# Side-chain replacements in a nanobody modelled against a head decoration protein

The starting design was a 118-residue nanobody, modelled with its three complementarity-determining regions (CDRs) against strands and loops of a head decoration protein from a viral metagenome. All structures and effects on binding described here were computed by structure prediction, and none was measured.

Target sequence: MSQQIGHIEFDTMGHESPQHTVGALFESPDGKTYRYVKFDDGAAVAAVAKNVCYIKAIDLANGVYTISSDYADAGSLRNFVDGVFLSALTDGYYGFVQTYGECKGVATDGGGDIVKGDFAIAAAANGQVDRMIAGTAPTYKVVGLALADDGLATVDLFLLLAQ

Starting nanobody sequence: QVKLEESGGGLVQAGGSLRLSCAASGRTSSIAFMGWFRQTPGKERELVAAIDSRGSITHYADSVKGRFTISRDNAKSTVYLQMNSLKPEDTAVYYCAAYDYISNTMYWGPGTQVTVSS

Predicted complex (target, then binder):
């Protein structure tokens, strides 16, 4: 059935073949932004909802925008955060990650004291965020602004990735 | 690359007001947020206020809530910090900052001194 009669569902488990322009940004009426991507860990294990994802490969001329749950697939560069998984997206499938706007329950590394108003950056652990240490330049990708004190394992963020 | 220019600092008596301005120039299309940090000697910089590129969310340090207001001119990549009911504790160098989400670069202005006398 035609979903395109007014709505795109952003939190699905994905599709084996692309249903939208790969790598494109989509804005929903509530002001959130999502990117359509291929999830490819090569492990036949679904994504973990509310974990951050990392850029694995981009070649838009050939329709490639691939992300992973593990930044070691992109060389140990945790600066390559691109979005947050919304669902248990199937490995090898195309689906959406959220890049901008309110996102509740983003995974943390469990050891940081993220308080309301802190900026969150990519953590050393895959899929997680940590607080930005006060001072100068962020050492890793800024993911968002904390909307509440963290609950130890998760934090509500306003995502500030692609828009 | 992005250049930030601050203005509006100075000396003011307690209870007074100042308005800081920060203009961003250069390649500003991927700036995700702009904001103000402040630093007193011997302390780390602390976030004072931030606003995202669409103006959808603002955030304030607890110590300035209700007294300071951040705003932006969406057409010009300029942010303002209206500082009312100033206290001697607000004395600091205030730095404008802008974060570029494509290059993962935090740009800083040179800083402007705010001094609040009792």
């Amino acid at each position: 059935m035609s979903q395109q009669i007014g709505h795109i569902e952003f939190d699905t488990m994905g599709h084996e073949s692309p249903q939208h322009t790969v790598g494109a940004l989509f804005e929903s009426p509530d002001g959130k932004t999502y990117r359509y991507v291929k999830f490819d860990d090569g492990a036949a294990v679904a994504a973990v909802a509310k974990n951050v994802c990392y850029i694995k490969a981009i070649d838009l001329a050939n329709g490639v925008y691939t992300i992973s749950s593990d930044y070691a697939d992109a060389g140990s560069l945790r600066n390559f955060v691109d979005g947050v998984f919304l669902s248990a997206l199937t490995d090898g499938y195309y689906g959406f990650v959220q890049t901008y706007g309110e996102c509740k329950g983003v995974a943390t590394d469990g050891g940081g004291d993220i308080v309301k108003g802190d900026f969150a950056i990519a953590a050393a652990a895959n899929g997680q965020v940590d607080r930005m240490i006060a001072g100068t330049a962020p050492t890793y990708k800024v993911v968002g602004l904390a909307l509440a004190d963290d609950g130890l394992a998760t934090v509500d963020l306003f995502l500030l990735l692609a828009q | 690359q992005v250049k930030l220019e601050e203005s509006g600092g100075g000396l003011v008596q307690a209870g007074g007001s100042l308005r800081l301005s920060c203009a961003a120039s250069g390649r500003t299309s991927s700036i995700a947020f702009m904001g103000w940090f402040r630093q007193t000697p011997g302390k780390e910089r602390e976030l004072v206020a931030a606003i995202d590129s669409r103006g959808s969310i603002t955030h304030y340090a607890d110590s300035v809530k209700g007294r300071f207001t951040i705003s932006r001119d969406n057409a010009k990549s300029t942010v303002y910090l209206q500082m009312n009911s100033l206290k001697p504790e607000d004395t600091a160098v205030y730095y404008c900052a802008a974060y570029d989400y494509i290059s993962n670069t935090m740009y800083w202005g040179p800083g402007t001194q705010v001094t609040v006398s009792s």

Residues are numbered sequentially along each chain, without an antibody numbering scheme. Side chains from CDR1, CDR2 and the framework covered a hydrophobic patch formed by target Phe119, Leu145, Phe158 and Leu160. CDR2 also reached polar groups around target Glu27 and Tyr100, while CDR3 lay along the target loop from Pro138 to Val142. Each trial made one replacement in the current lead, the best design up to that point, and was compared with it.

## The CDR contacts with the loop, polar site and hydrophobic patch

Trial 1 made the replacement Y99R in CDR3, where Tyr99 rested against target Pro138 and Val142 and hydrogen-bonded to the Val142 backbone. The prediction for this variant was much weaker binding. It could not be placed on the target with confidence, so its contacts were unknown. A flexible, charged chain was probably a poor substitute for a ring on this nonpolar surface.

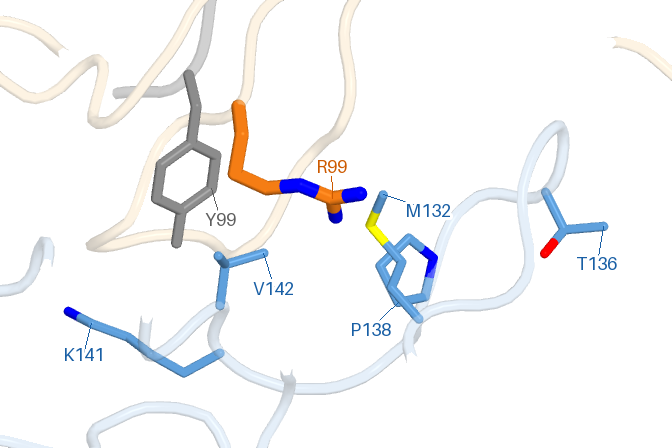
Y99R near target Pro138, Lys141 and Val142, with the old side chain in gray, the new one in orange and target residues in blue. The close-ups each come from a single predicted structure, whose polar contacts are dashed; the discussion ignores those that don't recur across predictions.

Trial 2 introduced R54Y in CDR2. Arg54 formed a salt bridge with target Glu27, hydrogen-bonded to Thr33 and the Gly31 backbone, and lay against Tyr100. Swapped into the current lead, R54Y was predicted to impair binding severely. No reliable pose emerged. Tyrosine offers a flat surface and a hydroxyl, but presumably could not replace the charge and hydrogen-bond donors of the guanidinium group.

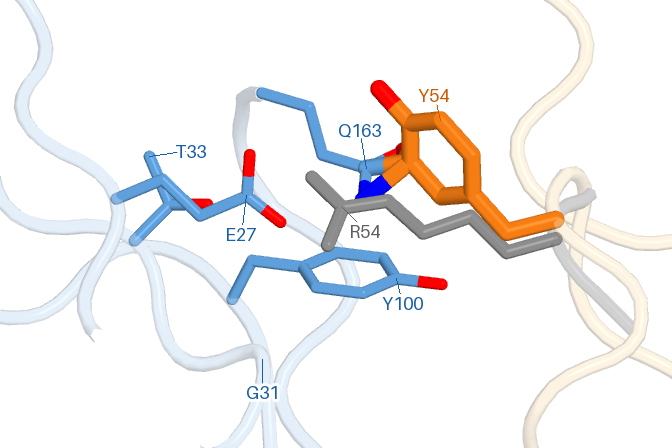
R54Y beside target Glu27, Gly31, Thr33 and Tyr100.

Trial 3, R54N, put a small amide in place of the same arginine and its links to target Glu27, Gly31 and Thr33. The variant behaved in the model as a greatly compromised binder. Its position was again uncertain. Polarity alone appeared insufficient, as asparagine is neutral and has much less reach.

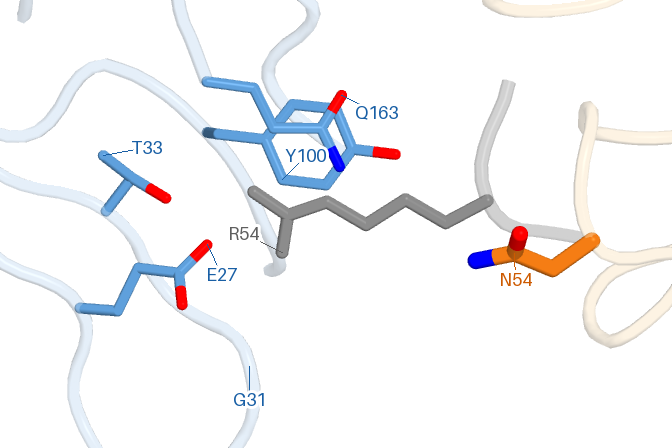
R54N with target Glu27, Gly31, Thr33 and Tyr100.

In trial 4, Y99G removed the binder ring that met target Pro138 and Val142. The variant was classed as strongly affinity-lowering in the prediction. No dependable complex was obtained. Glycine added no charge, so the missing ring and hydroxyl, perhaps together with a looser CDR3, were the likely cause.

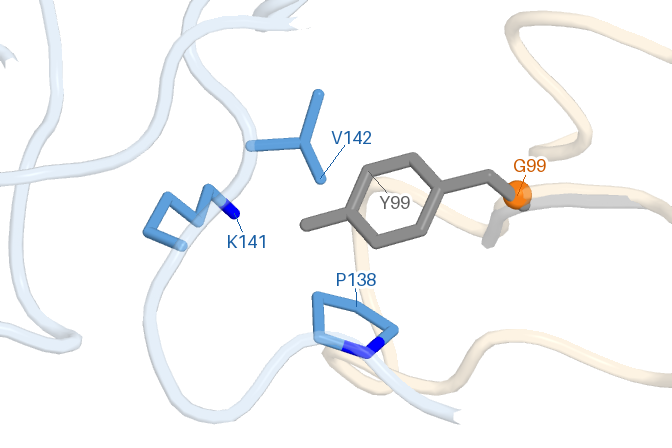
Y99G laid onto the earlier design's pose, next to target Pro138, Lys141 and Val142.

Trial 5 tested F33H in CDR1, where the binder's Phe33 touched target Phe119. With this modification, predicted affinity fell sharply. The model did not settle on a binding arrangement. Histidine retains a ring, but its polar nitrogens were probably costly to bury in a hydrophobic patch.

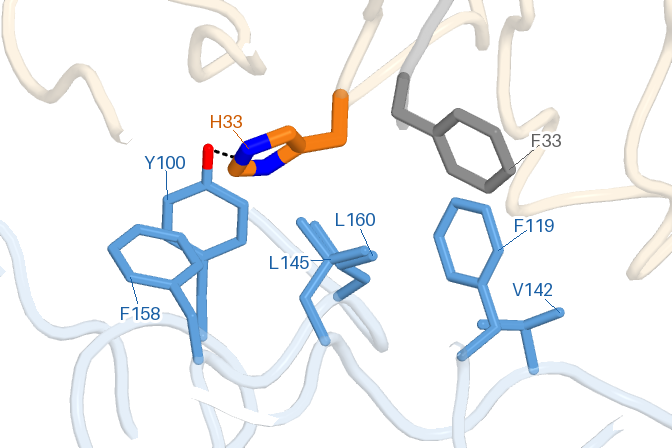
F33H among target Phe119, Leu145, Phe158 and Leu160.

Trial 6, R54L, exchanged the arginine paired with target Glu27 for a hydrophobic residue. The computed result was far poorer binding. The pose was unreliable. Leucine can mimic part of arginine's aliphatic stem, but would leave the target's carboxylate and neighbouring polar groups without a partner.

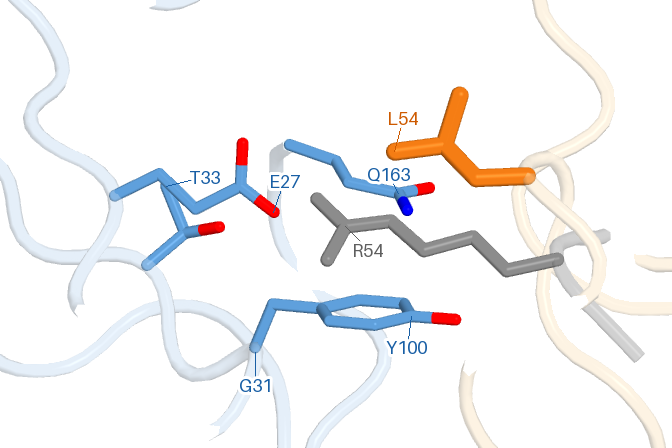
R54L facing target Glu27, Gly31, Thr33 and Tyr100.

Trial 7 introduced M106D in CDR3, where Met106 lay against target Pro138. In the current lead, this replacement was predicted to weaken binding greatly. The variant's contacts could not be assigned with confidence. A short, strongly hydrated carboxylate plausibly suited the proline ring much less well than methionine's pliable, nonpolar chain.

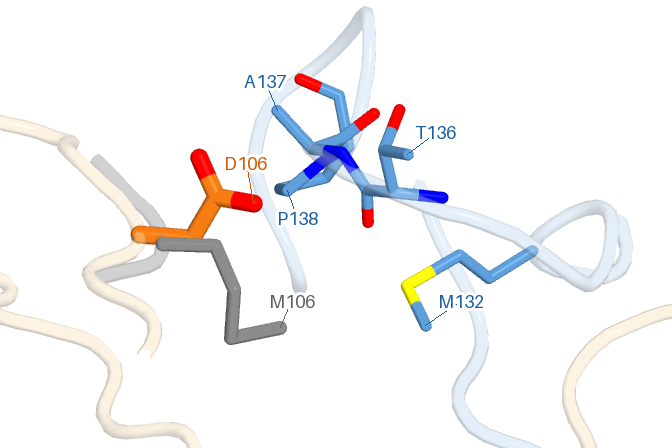
M106D laid onto the earlier design's pose, near target Met132, Thr136, Ala137 and Pro138.

In trial 8, R54V placed a small, branched side chain where the binder's arginine had engaged target Glu27, Gly31, Thr33 and Tyr100. The variant behaved computationally as a weaker binder. It too lacked a trustworthy pose, consistent with a need for arginine's charge and reach. The contacts did not explain why the penalty was milder than with tyrosine, asparagine or leucine.

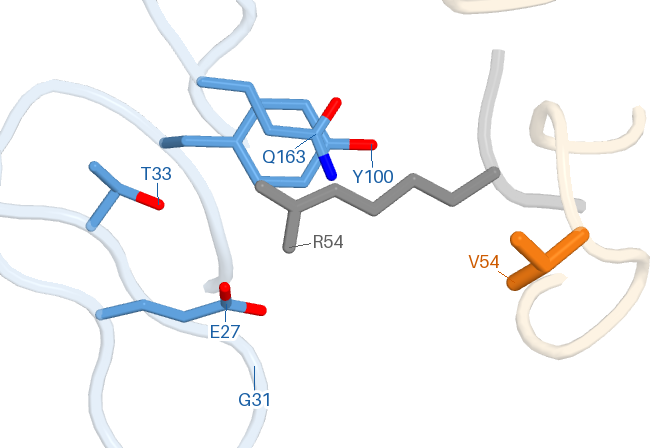
R54V near target Glu27, Gly31, Thr33 and Tyr100.

## CDR3 near target Lys141 and CDR2 near target Phe158

Trial 9 tested I102F at a CDR3 position where isoleucine only grazed target Lys141. The variant was classed as affinity-preserving in the model. Phe102 made equally marginal contact, suggesting that this position lay too far toward the edge for added bulk to help. The starting design remained the current lead.

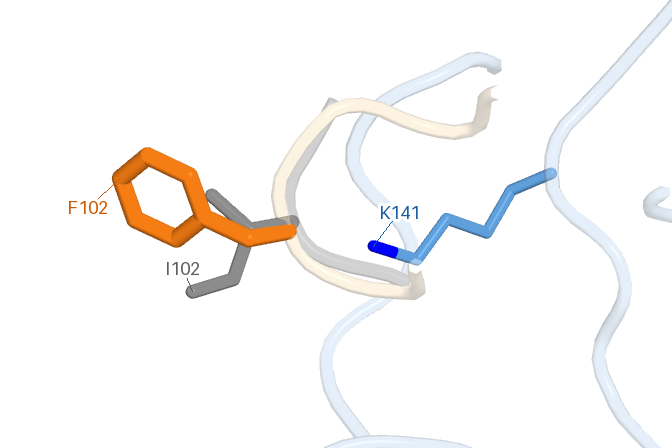
I102F beside target Lys141.

Trial 10 introduced I57F in CDR2, where Ile57 contacted target Phe158. Modelled affinity rose with this replacement. Phe57 kept that contact and also reached target Leu147, so the broader ring probably covered more of the hydrophobic surface. Elsewhere, binder Leu47 gained contact with target Gly117, binder Asp52 with target Phe158, and binder Tyr101 with target Gln163. I57F was carried forward in the new current lead.

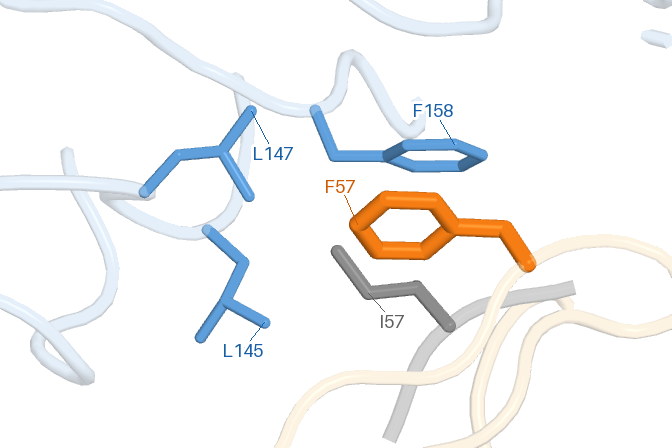
I57F against target Leu145, Leu147 and Phe158.

## The Lys141 loop and the target's C-terminus

Trial 11 made the replacement N104F in CDR3. Asn104 hydrogen-bonded to the backbone of target Tyr140 and Val142 and touched Pro138 and Lys141. The prediction was a large loss of binding. Phe104 retained only the Lys141 contact, and the backbone hydrogen bond from binder Tyr101 to target Lys141 also disappeared. The small amide probably held CDR3 in register with the target loop, which a bulky ring without polar groups could not do.

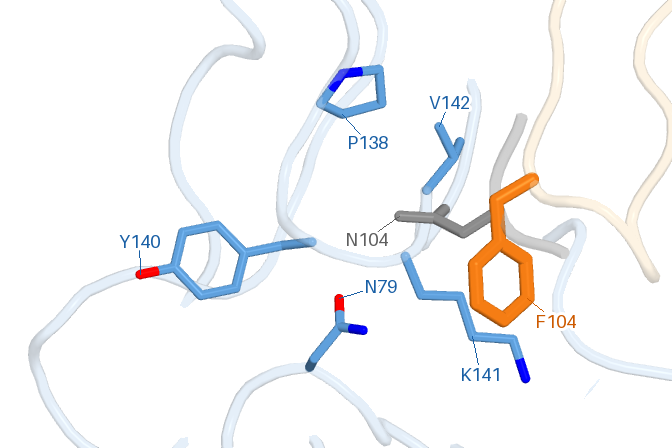
N104F along target Pro138, Tyr140, Lys141 and Val142.

Trial 12 tested S53R in CDR2, where Ser53 hydrogen-bonded to the target's C-terminal Gln163. Introduced into the current lead, it left predicted binding essentially unaltered. Arg53 leaned against Gln163 without the hydrogen bond. Either that bond contributed little or the new contact offset its loss, and the replacement was not kept.

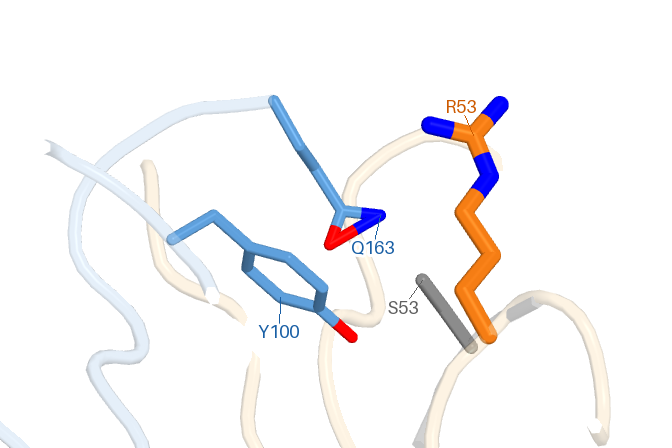
S53R near target Tyr100 and Gln163.

In trial 13, Y99K replaced the binder tyrosine that, in the current lead, hydrogen-bonded to target Lys141 and contacted Val142 and Leu160. The variant behaved in the prediction as a severely compromised binder. No convincing pose was found. Repulsion from Lys141 may have contributed, but loss of the tyrosine ring and hydroxyl better accounted for the similar results with lysine, arginine and glycine.

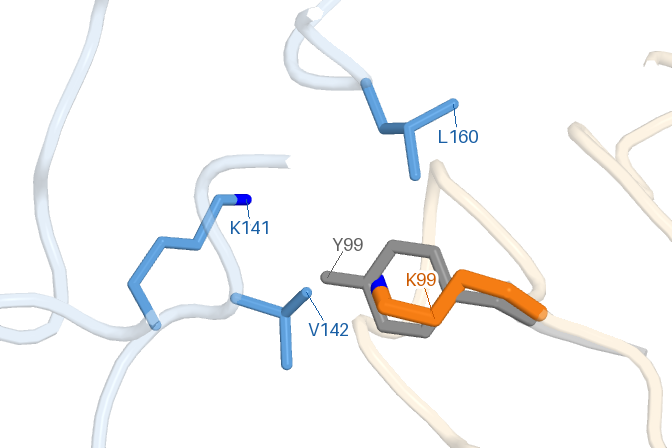
Y99K next to target Lys141, Val142 and Leu160.

Trial 14 introduced Y101R in CDR3. Tyr101 lay against target Leu161, Ala162 and Gln163, and its backbone hydrogen-bonded to Lys141. The variant was rated as preserving predicted affinity. Arg101 kept the backbone bond and the Leu161 contact but lost the others, suggesting that covering the very end of the target mattered little. Tyrosine was retained.

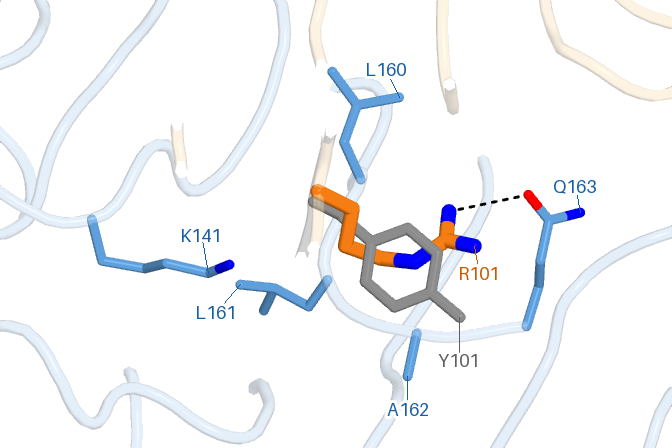
Y101R with target Lys141, Leu161, Ala162 and Gln163.

Trial 15, S53W, substituted a large ring for the binder serine bonded to target Gln163. Computed affinity held roughly steady. Trp53 merely brushed target Tyr100 and Gln163. Together with S53R, this pointed to a roomy position whose hydrogen bond was dispensable, and the current lead was unchanged.

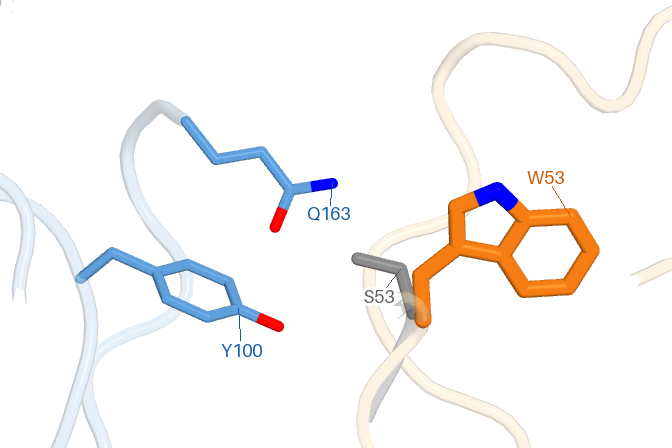
S53W beside target Tyr100 and Gln163.

## CDR1 against target Phe119 and Leu160

Trial 16 tested F33L at the binder position that now contacted both target Phe119 and Leu160. This variant was predicted to bind much better. Leu33 touched the same residues, and binder Arg54 gained a hydrogen bond to target Gln163. The contacts alone did not explain so large a gain, although a smaller, still nonpolar side chain may have let the surfaces fit more closely. F33L joined I57F in the current lead.

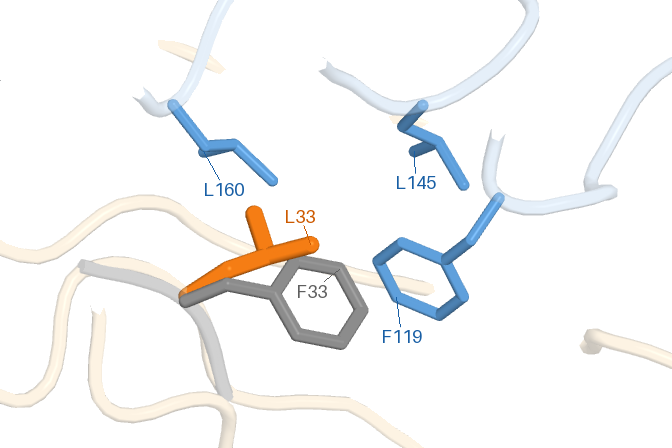
F33L against target Phe119, Leu145 and Leu160.

Trial 17, L33Y, placed a phenol ring where that leucine met target Phe119 and Leu160. Swapped into the current lead, it sharply impaired modelled binding. Tyr33 kept both contacts, so the difference presumably lay in the quality of the fit. Added bulk and a hydroxyl in hydrophobic surroundings were plausible causes, consistent with leucine outperforming phenylalanine and with histidine faring poorly. Leucine was retained.

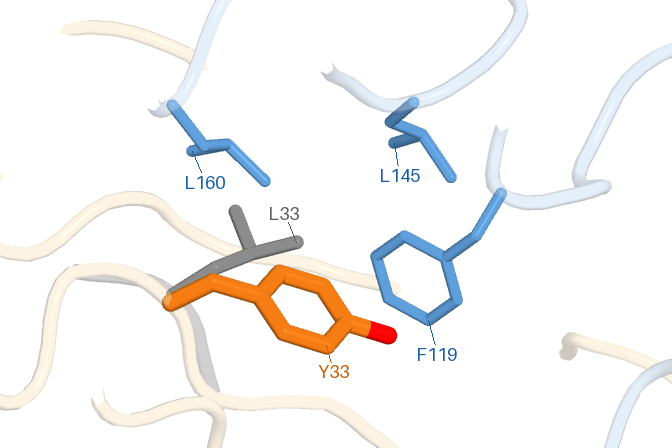
L33Y among target Phe119, Leu145 and Leu160.

## The final design and the target's preferences

The best design overall was F33L/I57F. It had a confidently modelled interface and was predicted to bind far better than the starting design.

Final nanobody sequence: QVKLEESGGGLVQAGGSLRLSCAASGRTSSIALMGWFRQTPGKERELVAAIDSRGSFTHYADSVKGRFTISRDNAKSTVYLQMNSLKPEDTAVYYCAAYDYISNTMYWGPGTQVTVSS

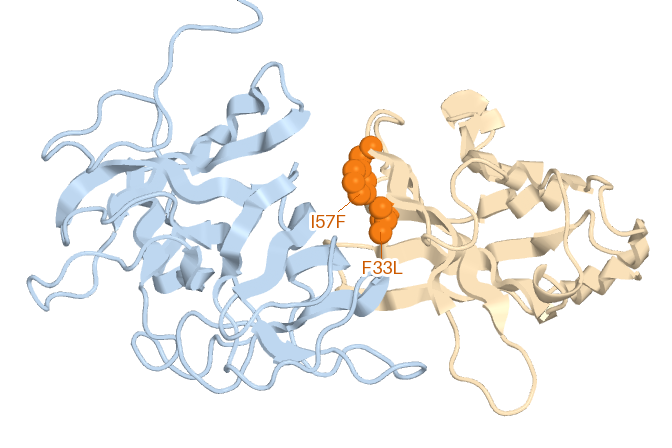
The whole final complex, with the target in pale blue, the binder in pale orange and the side chains that differ from the start as orange spheres.

Over the target's hydrophobic patch, the predictions favored nonpolar side chains sized to their sites: a compact leucine at binder position 33, against target Phe119 and Leu160, and a broader phenylalanine at binder position 57, across target Leu145, Leu147 and Phe158. They also favored keeping binder Arg54 for the polar site around target Glu27. In CDR3 they favored Tyr99 against target Lys141 and Val142, Asn104 for its hydrogen bonds to the target loop backbone, and the nonpolar Met106, which finally rested on target Phe119.

Binder positions 53, 101 and 102 tolerated the replacements tried but offered no predicted gain. The changes to avoid, according to the predictions, were polar rings at binder position 33, neutral substitutes for Arg54, basic residues or glycine in place of Tyr99, a bulky nonpolar ring at 104 and a negative charge at 106.